User: The target is a MarR-family DNA-binding transcriptional regulator from Clostridia: MSAWLDRLEEVFNQVARRLHAELDHHLMEGLTGSQFIVLMRIFRRGRMSVSEVAGDMRVSLSAITALVDRLHRAGFVERRRDEDDRRVVWLELTPKGEEVVRSCLATRRRVMEKYLGQLPEEDVEQLVRIYEKLLSILIREGAGDAGGRSGHSRGGPEASSEGGRNAPQAE
The starting design is this 72-residue minibinder: SEASMRLQVAFLTALLKNRAGVLTDDEAWKELMDAIMEIKKELKEKGIDTTEFEEQAFQALKLFTRFSKPDQ

Predicted starting complex, target first:
């Protein structure tokens, strides 16, 4: 049993929980996590089509359409049909949507300086190298373990979420 | 769990590559999302409930989008 693996997982979980809690403390009220992610993705690209958001989030168009409708009702995004290809619906942030994102980015900068900004750049580079090696090992083991999925218990009823398109977890 | 560890590795790898300038924001997002979808697919093929993993993945995505470097 590798005690250092257990400790690494524990440290990662504690760090993630602390960062998440600090950032969520400042998240705009009434904004769900899924709404936040979508707003940030649009902000960074300048605009995104509805189809691009669905692809980015790996969810159905129907799930994204519902989320986008809520963002539009809240005044965070505008919808605009493309002039050349009418199948394309563009999403852009409104001034209200941009304000929300900029507030989150200001909080992010503060948290980054508080914690990650104290690490030397060379330490960050070493972490990248270490985790690239670990990821390569995990991918290689997963690829060689393709037969490990033979434990199929897929005879279960269809009571669960179908494909997780509208999964509440994605909110 | 193994799925949780794989998620943590994927999240930190994507974020660190992005912060070090190796990957753009879009490239790192895609790498993280691809890893999440692969793990989710494996869990579903094994008949394992994905609810806890999906929640952990969602939290990782929230952290990533707050902490990644923009492309421009």
């Amino acid at each position: 049993m590798s005690a250092w693996l257990d400790r690494l997982e524990e440290v990662f979980n504690q760090v993630a929980r602390r960062l998440h809690a600090e950032l969520d403390h400042h998240l705009m009220e009434g904004l769900t996590g899924s709404q936040f992610i979508v707003l940030m993705r649009i902000f960074r690209r300048g605009r995104m089509s509805v189809s691009e958001v669905a692809g980015d989030m790996r969810v159905s168009l129907s799930a994204i359409t519902a989320l986008v409708d809520r963002l539009h009702r809240a005044g965070f995004v505008e919808r605009r049909r493309d002039e050349d290809d009418r199948r394309v619906v563009w999403l852009e942030l409104t001034p209200k949507g941009e304000e929300v994102v900029r507030s989150c980015l200001a909080t992010r900068r503060r948290v980054m300086e508080k914690y990650l900004g104290q690490l030397p750049e060379e330490d960050v580079e070493q972490l990248v190298r270490i985790y690239e090696k670990l990821l390569s090992i995990l991918i290689r083991e997963g690829a060689g373990d393709a037969g490990g999925r033979s434990g199929h218990s897929r005879g279960g009823p269809e009571a669960s979420s179908e494909g997780g398109r509208n999964a509440p977890q994605a909110e | 769990s193994e799925a949780s560890m794989r998620l943590q590795v994927a999240f930190l790898t994507a974020l660190l590559k992005n912060r070090a300038g190796v990957l753009t924001d879009d490239e790192a997002w895609k790498e993280l999302m691809d890893a999440i979808m692969e793990i989710k697919k494996e869990l579903k093929e094994k008949g394992i409930d994905t609810t806890e993993f999906e929640e952990q993945a969602f939290q990782a995505l929230k952290l990533f989008t707050r902490f990644s470097k923009p492309d421009q």
How does it sit?

Reply: Its first helix lies against target Leu5, Glu9, Phe12 and Tyr131. Its second pairs acidic side chains with target Arg41, Arg44, Arg45 and Arg58. Its third runs along a largely nonpolar surface including target Leu23, Phe36, Ile37 and Met40. All structures and binding effects here are model predictions, and experiments might show otherwise.

User: In the binder's third helix, Thr65 rests on target Phe36 and Met40, and its backbone hydrogen-bonds to target Arg44. What does p.Thr65Ser do?

Reply: It is predicted to impair binding severely, leaving no reliable pose. Serine keeps the hydroxyl but lacks the methyl group, which probably supplies the nonpolar contact.

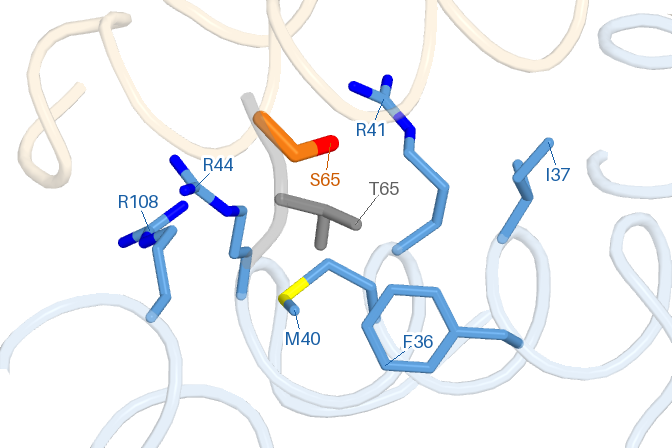
The p.Thr65Ser site near target Phe36, Met40 and Arg44, with the old side chain gray, the new one orange and target residues blue. Only one of the repeated predictions is pictured each time, with dashes for its possible hydrogen bonds; only those that persist from model to model count as bonds in the text.

User: Binder Phe67 touches target Leu23 and Met112. What about p.Phe67Pro?

Reply: Computed binding goes down sharply, and the binder has no dependable placement. Losing the aromatic ring likely costs hydrophobic contact, and proline may also distort the helix.

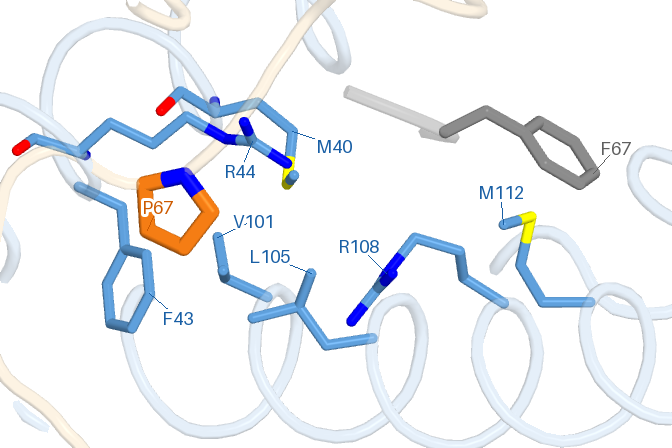
An overlay of p.Phe67Pro near target Leu105, Arg108 and Met112.

User: Back at binder Thr65, against target Phe36 and Met40, how does p.Thr65Gly fare?

Reply: This mutant is predicted to bind far worse, with no trustworthy pose. Like serine, glycine removes the methyl group, suggesting that this spot needs some nonpolar bulk.

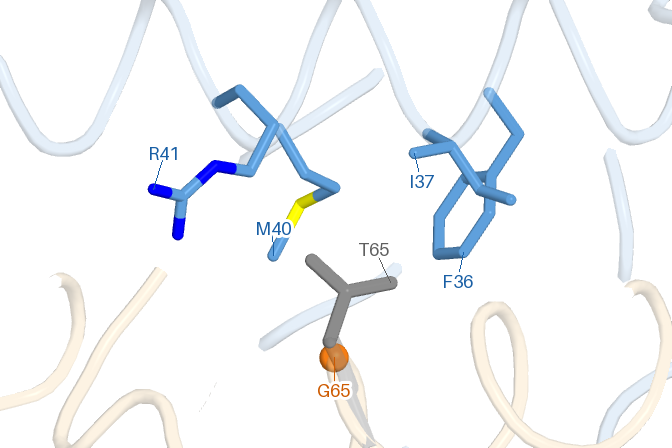
An overlay of p.Thr65Gly near target Phe36, Ile37 and Met40.

User: Glu54, in the binder's third helix, has no lasting contact with the target. And p.Glu54Gln?

Reply: It is expected to reduce affinity greatly, and the docking becomes uncertain. The change removes a negative charge at similar size, but the contacts do not explain the result.

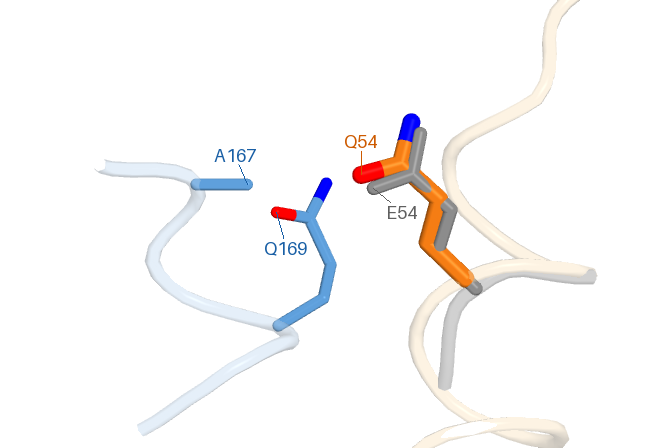
An overlay of p.Glu54Gln near target Ala167 and Gln169.

User: In the first helix, binder Gln8 lies against target Glu9 and Phe12. What happens with p.Gln8Phe?

Reply: Computed binding is essentially unchanged. The ring meets target Leu8 and Phe12, and the pose shifts. Binder Met5 gains contact with target Glu9, while binder Arg66 loses its hydrogen bond to the backbone of target Leu23. These may cancel out, and the starting sequence remains the working design.

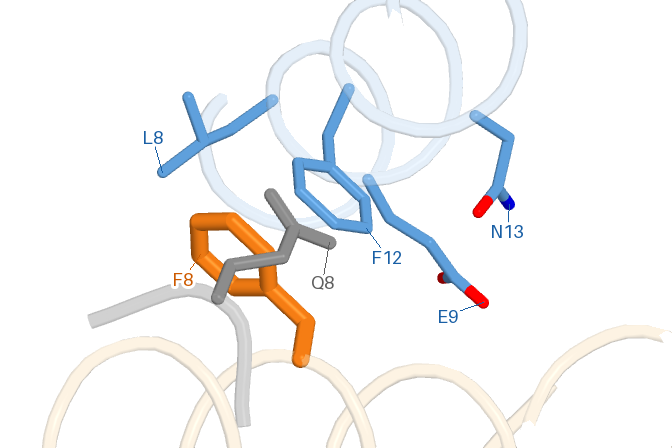
The p.Gln8Phe site with target Leu8, Glu9, Phe12 and Asn13.

User: Binder Thr13, in the same helix, makes no consistent target contact. What about p.Thr13Ile?

Reply: The mutant is predicted to bind worse. Isoleucine reaches target Leu138, but the pose moves, and that adjustment may cost more than the hydrophobic contact provides.

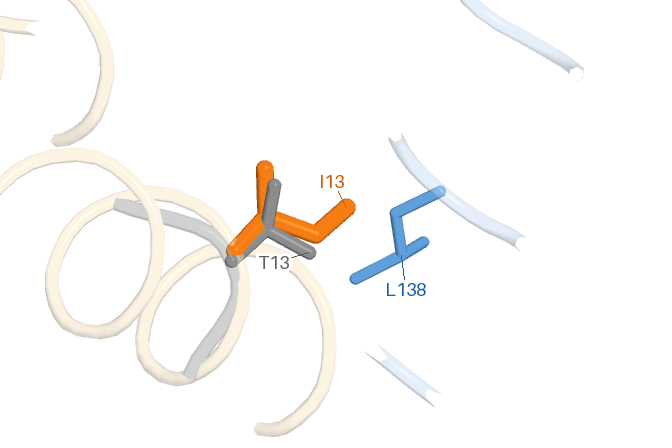
The p.Thr13Ile site by target Leu138, with the old binder laid onto the new pose.

User: Returning to binder Phe67, on target Leu23 and Met112, what does p.Phe67Asp do?

Reply: It is much less likely to bind, by the model, which finds no convincing pose. Aspartate puts a charge by a greasy patch. Since proline also fares badly, the missing ring is the plausible common cause.

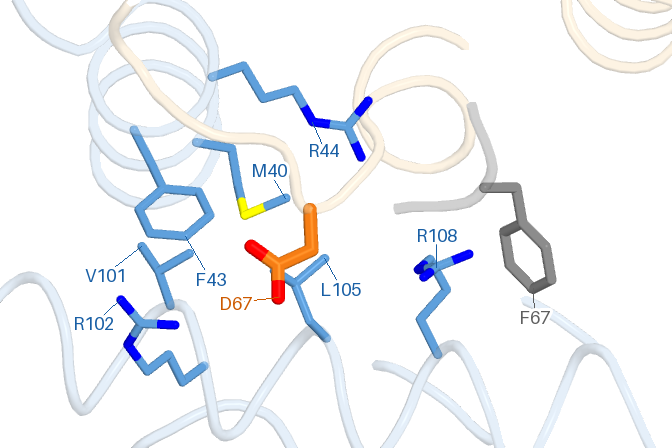
An overlay of p.Phe67Asp near target Met40, Arg44, Leu105 and Arg108.

User: Binder Leu12, in the first helix, sits against target Tyr131. How about p.Leu12Tyr?

Reply: A large drop in affinity is expected, with no settled arrangement of the complex. Tyrosine is longer, more rigid and tipped with a hydroxyl, so it may not fit leucine's space.

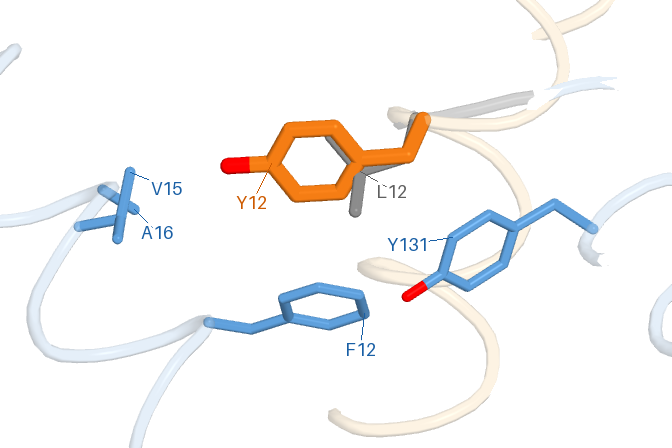
An overlay of p.Leu12Tyr near target Phe12, Ala16 and Tyr131.

User: In the third helix, binder Phe58 covers target Gly33, Ser34 and Ile37. And p.Phe58Met?

Reply: It is predicted to bind about as well. Methionine keeps target Gly33 and Ile37 in a shifted pose. The hydrogen bond from binder Gln59 to target His20 disappears, as do the hydrogen bond from binder Arg66 and the contact from binder Phe67 to target Leu23. A flexible hydrophobe seems adequate here, but the working design keeps Phe58.

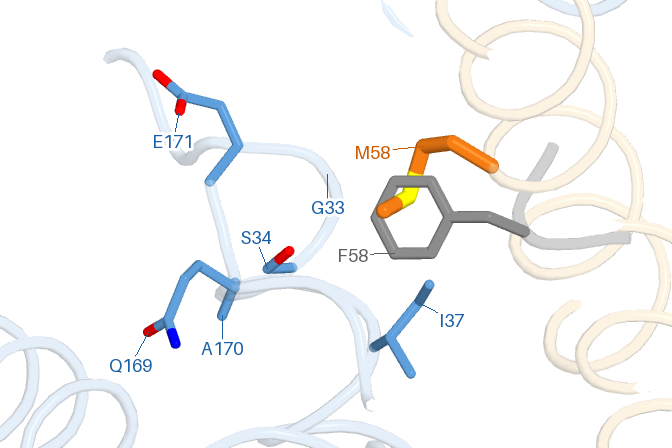
The p.Phe58Met site with target Gly33, Ser34 and Ile37.

User: Lys17, in the binder's first helix, has no regular partner on the target. What does p.Lys17Tyr do?

Reply: Computed binding falls steeply, and no pose is credible. A flexible, charged side chain becomes an aromatic one, but no lost contact accounts for the effect.

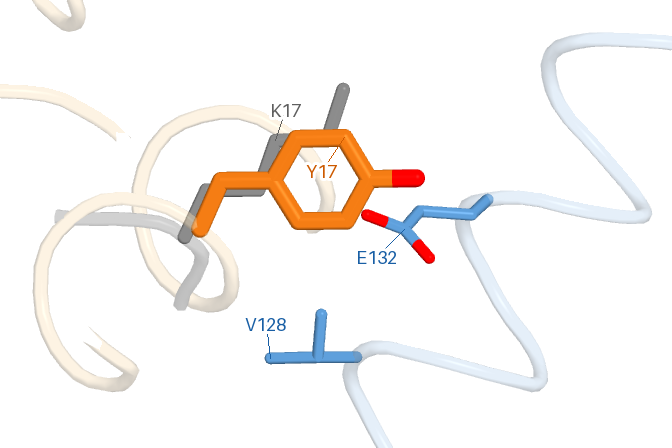
An overlay of p.Lys17Tyr near target Val128 and Glu132.

User: In the second helix, binder Asp34 forms a salt bridge with target Arg58. What about p.Asp34Tyr?

Reply: This change is predicted to impair binding greatly, leaving the binder's position unresolved. Tyrosine is neutral and bulky, so losing the charge pair is a likely cause.

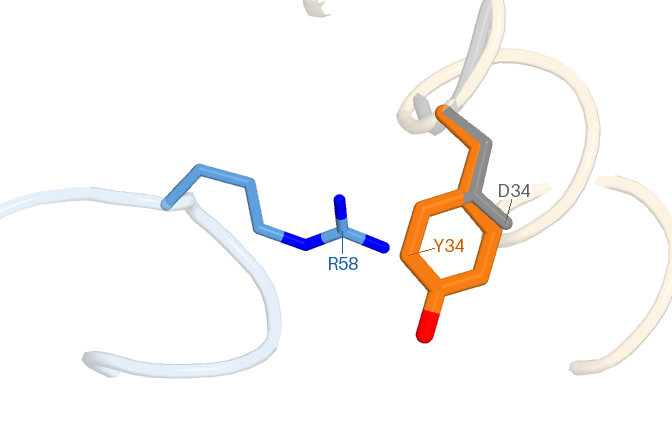
An overlay of p.Asp34Tyr beside target Arg58.

User: Binder Leu61, in the third helix, only grazes target Ile37. How does p.Leu61Asp fare?

Reply: The mutant is predicted to bind far worse and has no reliable pose. So light a contact explains little. Leucine may instead support the binder's own fold, where a charge would be unwelcome.

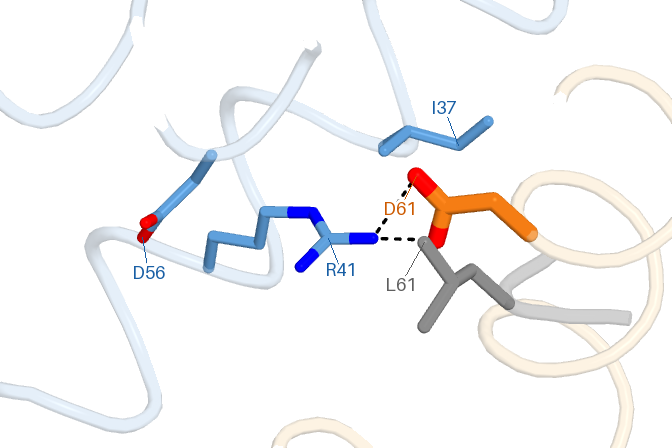
The p.Leu61Asp site with target Ile37, Arg41 and Asp56.

User: Ala20, in the binder's first helix, does not steadily touch the target. And p.Ala20Val?

Reply: By the model, it is far less likely to bind, and its placement is uncertain. Valine is bulkier and less suited to helices, though the contacts offer no explanation.

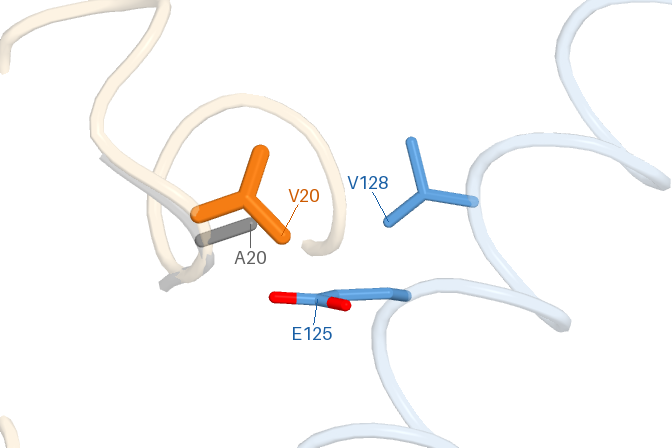
An overlay of p.Ala20Val near target Glu125 and Val128.

User: In the third helix, binder Arg66 lies on target Leu23 and Phe36 and hydrogen-bonds to the Leu23 backbone. Its own backbone bonds to target Arg108. What does p.Arg66Phe do?

Reply: It is predicted to improve binding greatly. The ring contacts target Leu23, Phe36, Thr107 and Arg108. The pose shifts, both hydrogen bonds go, and binder Phe67 leaves target Leu23. This largely nonpolar site probably suits an aromatic ring better than a positive charge close to target Arg108. The mutant becomes the working design.

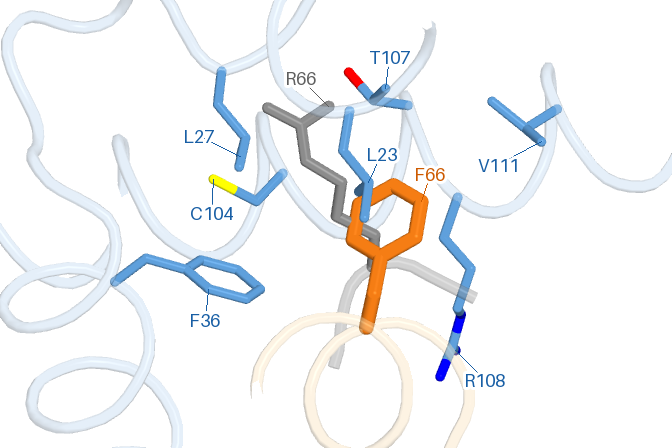
The p.Arg66Phe site with target Leu23, Phe36, Thr107 and Arg108.

User: On that background, binder Met37 in the second helix leans on target Arg58. What about p.Met37Tyr?

Reply: Computed binding goes down. Tyrosine only brushes target Arg58, and binder Lys30 now sits near that like charge. Flexible methionine probably follows the arginine's side chain better, and Met37 stays.

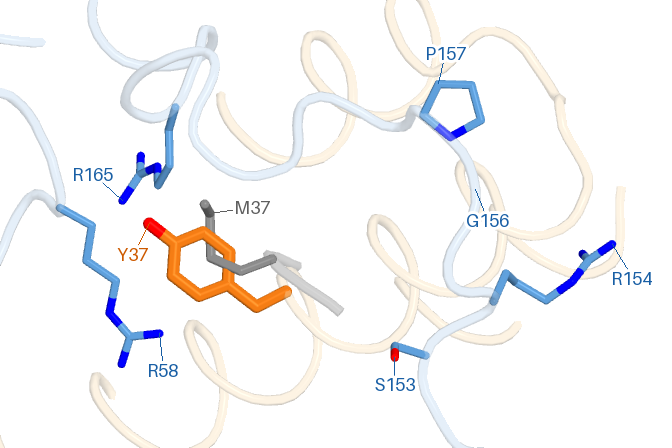
The p.Met37Tyr site beside target Arg58.

User: In the working design's third helix, Lys62 hydrogen-bonds to target His20, forms a salt bridge with target Asp24 and touches target Gly33. What does p.Lys62Arg do?

Reply: It is expected to reduce affinity. In a shifted pose, arginine keeps the salt bridge and touches target Leu23 and Ile37, but loses the bond to target His20. Its larger charged group may sit poorly among those nonpolar neighbors.

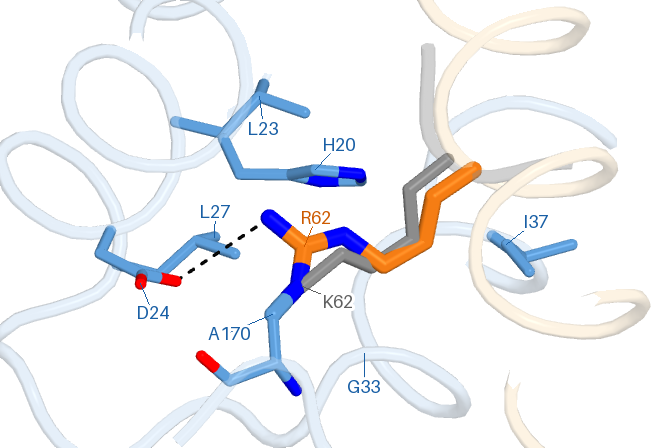
The p.Lys62Arg site with target His20, Leu23, Asp24 and Ile37.

User: And p.Lys62Phe, replacing the same lysine by target His20, Asp24 and Gly33?

Reply: This mutant is predicted to bind far better. The ring nestles among target His20, Leu23, Asp24, Leu27, Gly33 and Phe36. As the pose adjusts, binder Phe66 reaches target Cys104, binder Ser4 hydrogen-bonds to target Asn13, and binder Gln8 bonds to the backbone of target Glu9. The hydrogen bonds from binder Gln59 to target His20 and from the binder Thr65 backbone to target Arg44 are lost.

Filling this pocket with a nonpolar ring apparently outweighs the lysine's salt bridge and hydrogen bond. The working design now carries both Phe62 and Phe66.

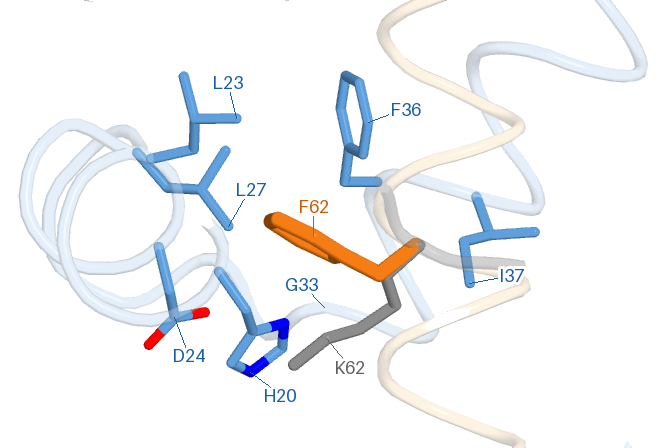
The p.Lys62Phe site with target His20, Leu23, Asp24, Leu27, Gly33 and Phe36.

User: Next door, binder Leu61 still makes only slight contact with target Ile37. How about p.Leu61Phe?

Reply: Computed binding goes down. The ring adds nothing to the faint contact with target Ile37, so the interface does not explain the loss. Together with the aspartate result, this suggests that leucine's size and nonpolar character suit the binder's own packing. Leu61 stays.

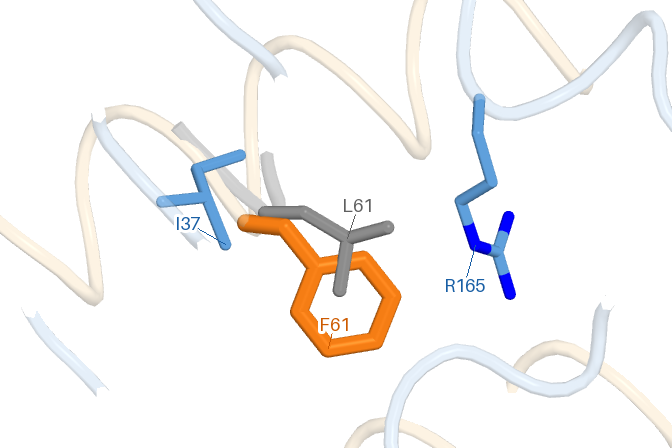
The p.Leu61Phe site with target Ile37 and Arg165.

User: Which design is best overall?

Reply: The one carrying p.Arg66Phe and p.Lys62Phe, which is predicted to bind far better than the start, with a confidently modelled interface: SEASMRLQVAFLTALLKNRAGVLTDDEAWKELMDAIMEIKKELKEKGIDTTEFEEQAFQALFLFTFFSKPDQ

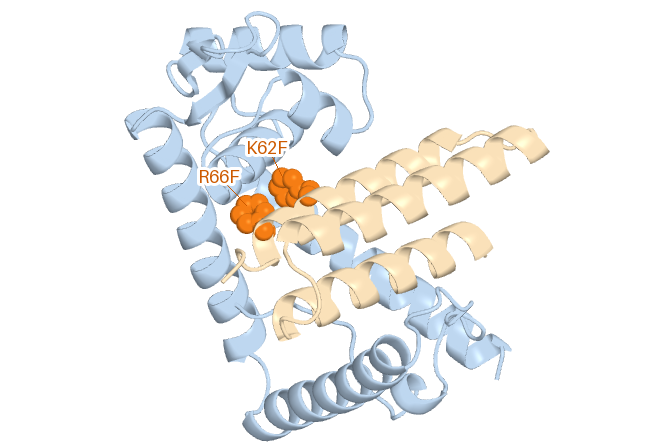
The final complex, with the target pale blue, the binder pale orange and side chains that differ from the start as orange spheres.

User: What does this target want from a binder?

Reply: The predictions favor a hydrophobic face on the third helix. Aromatic rings at binder positions 62 and 66 share the surface around target Leu23, Leu27 and Phe36. Binder Phe67 extends that cover to target Met112, binder Thr65 supplies modest bulk against target Met40, and position 58 accepts phenylalanine or methionine.

On the second helix, they favor acidic Asp34 and flexible Met37 beside target Arg58. Binder Asp25 and Asp26 pair with other target arginines, and binder Trp29 lies on target Ile37 and Met57, though these three are untested. On the first helix, leucine is preferred to tyrosine at position 12, while position 8 tolerates glutamine or phenylalanine.

The predictions argue against positive charges at binder positions 62 and 66, shrinking Thr65, or removing the Phe67 ring. They also discourage assuming that a residue with little target contact is free to change, since every substitution tried at binder positions 13, 17, 20, 54 and 61 lowers computed binding.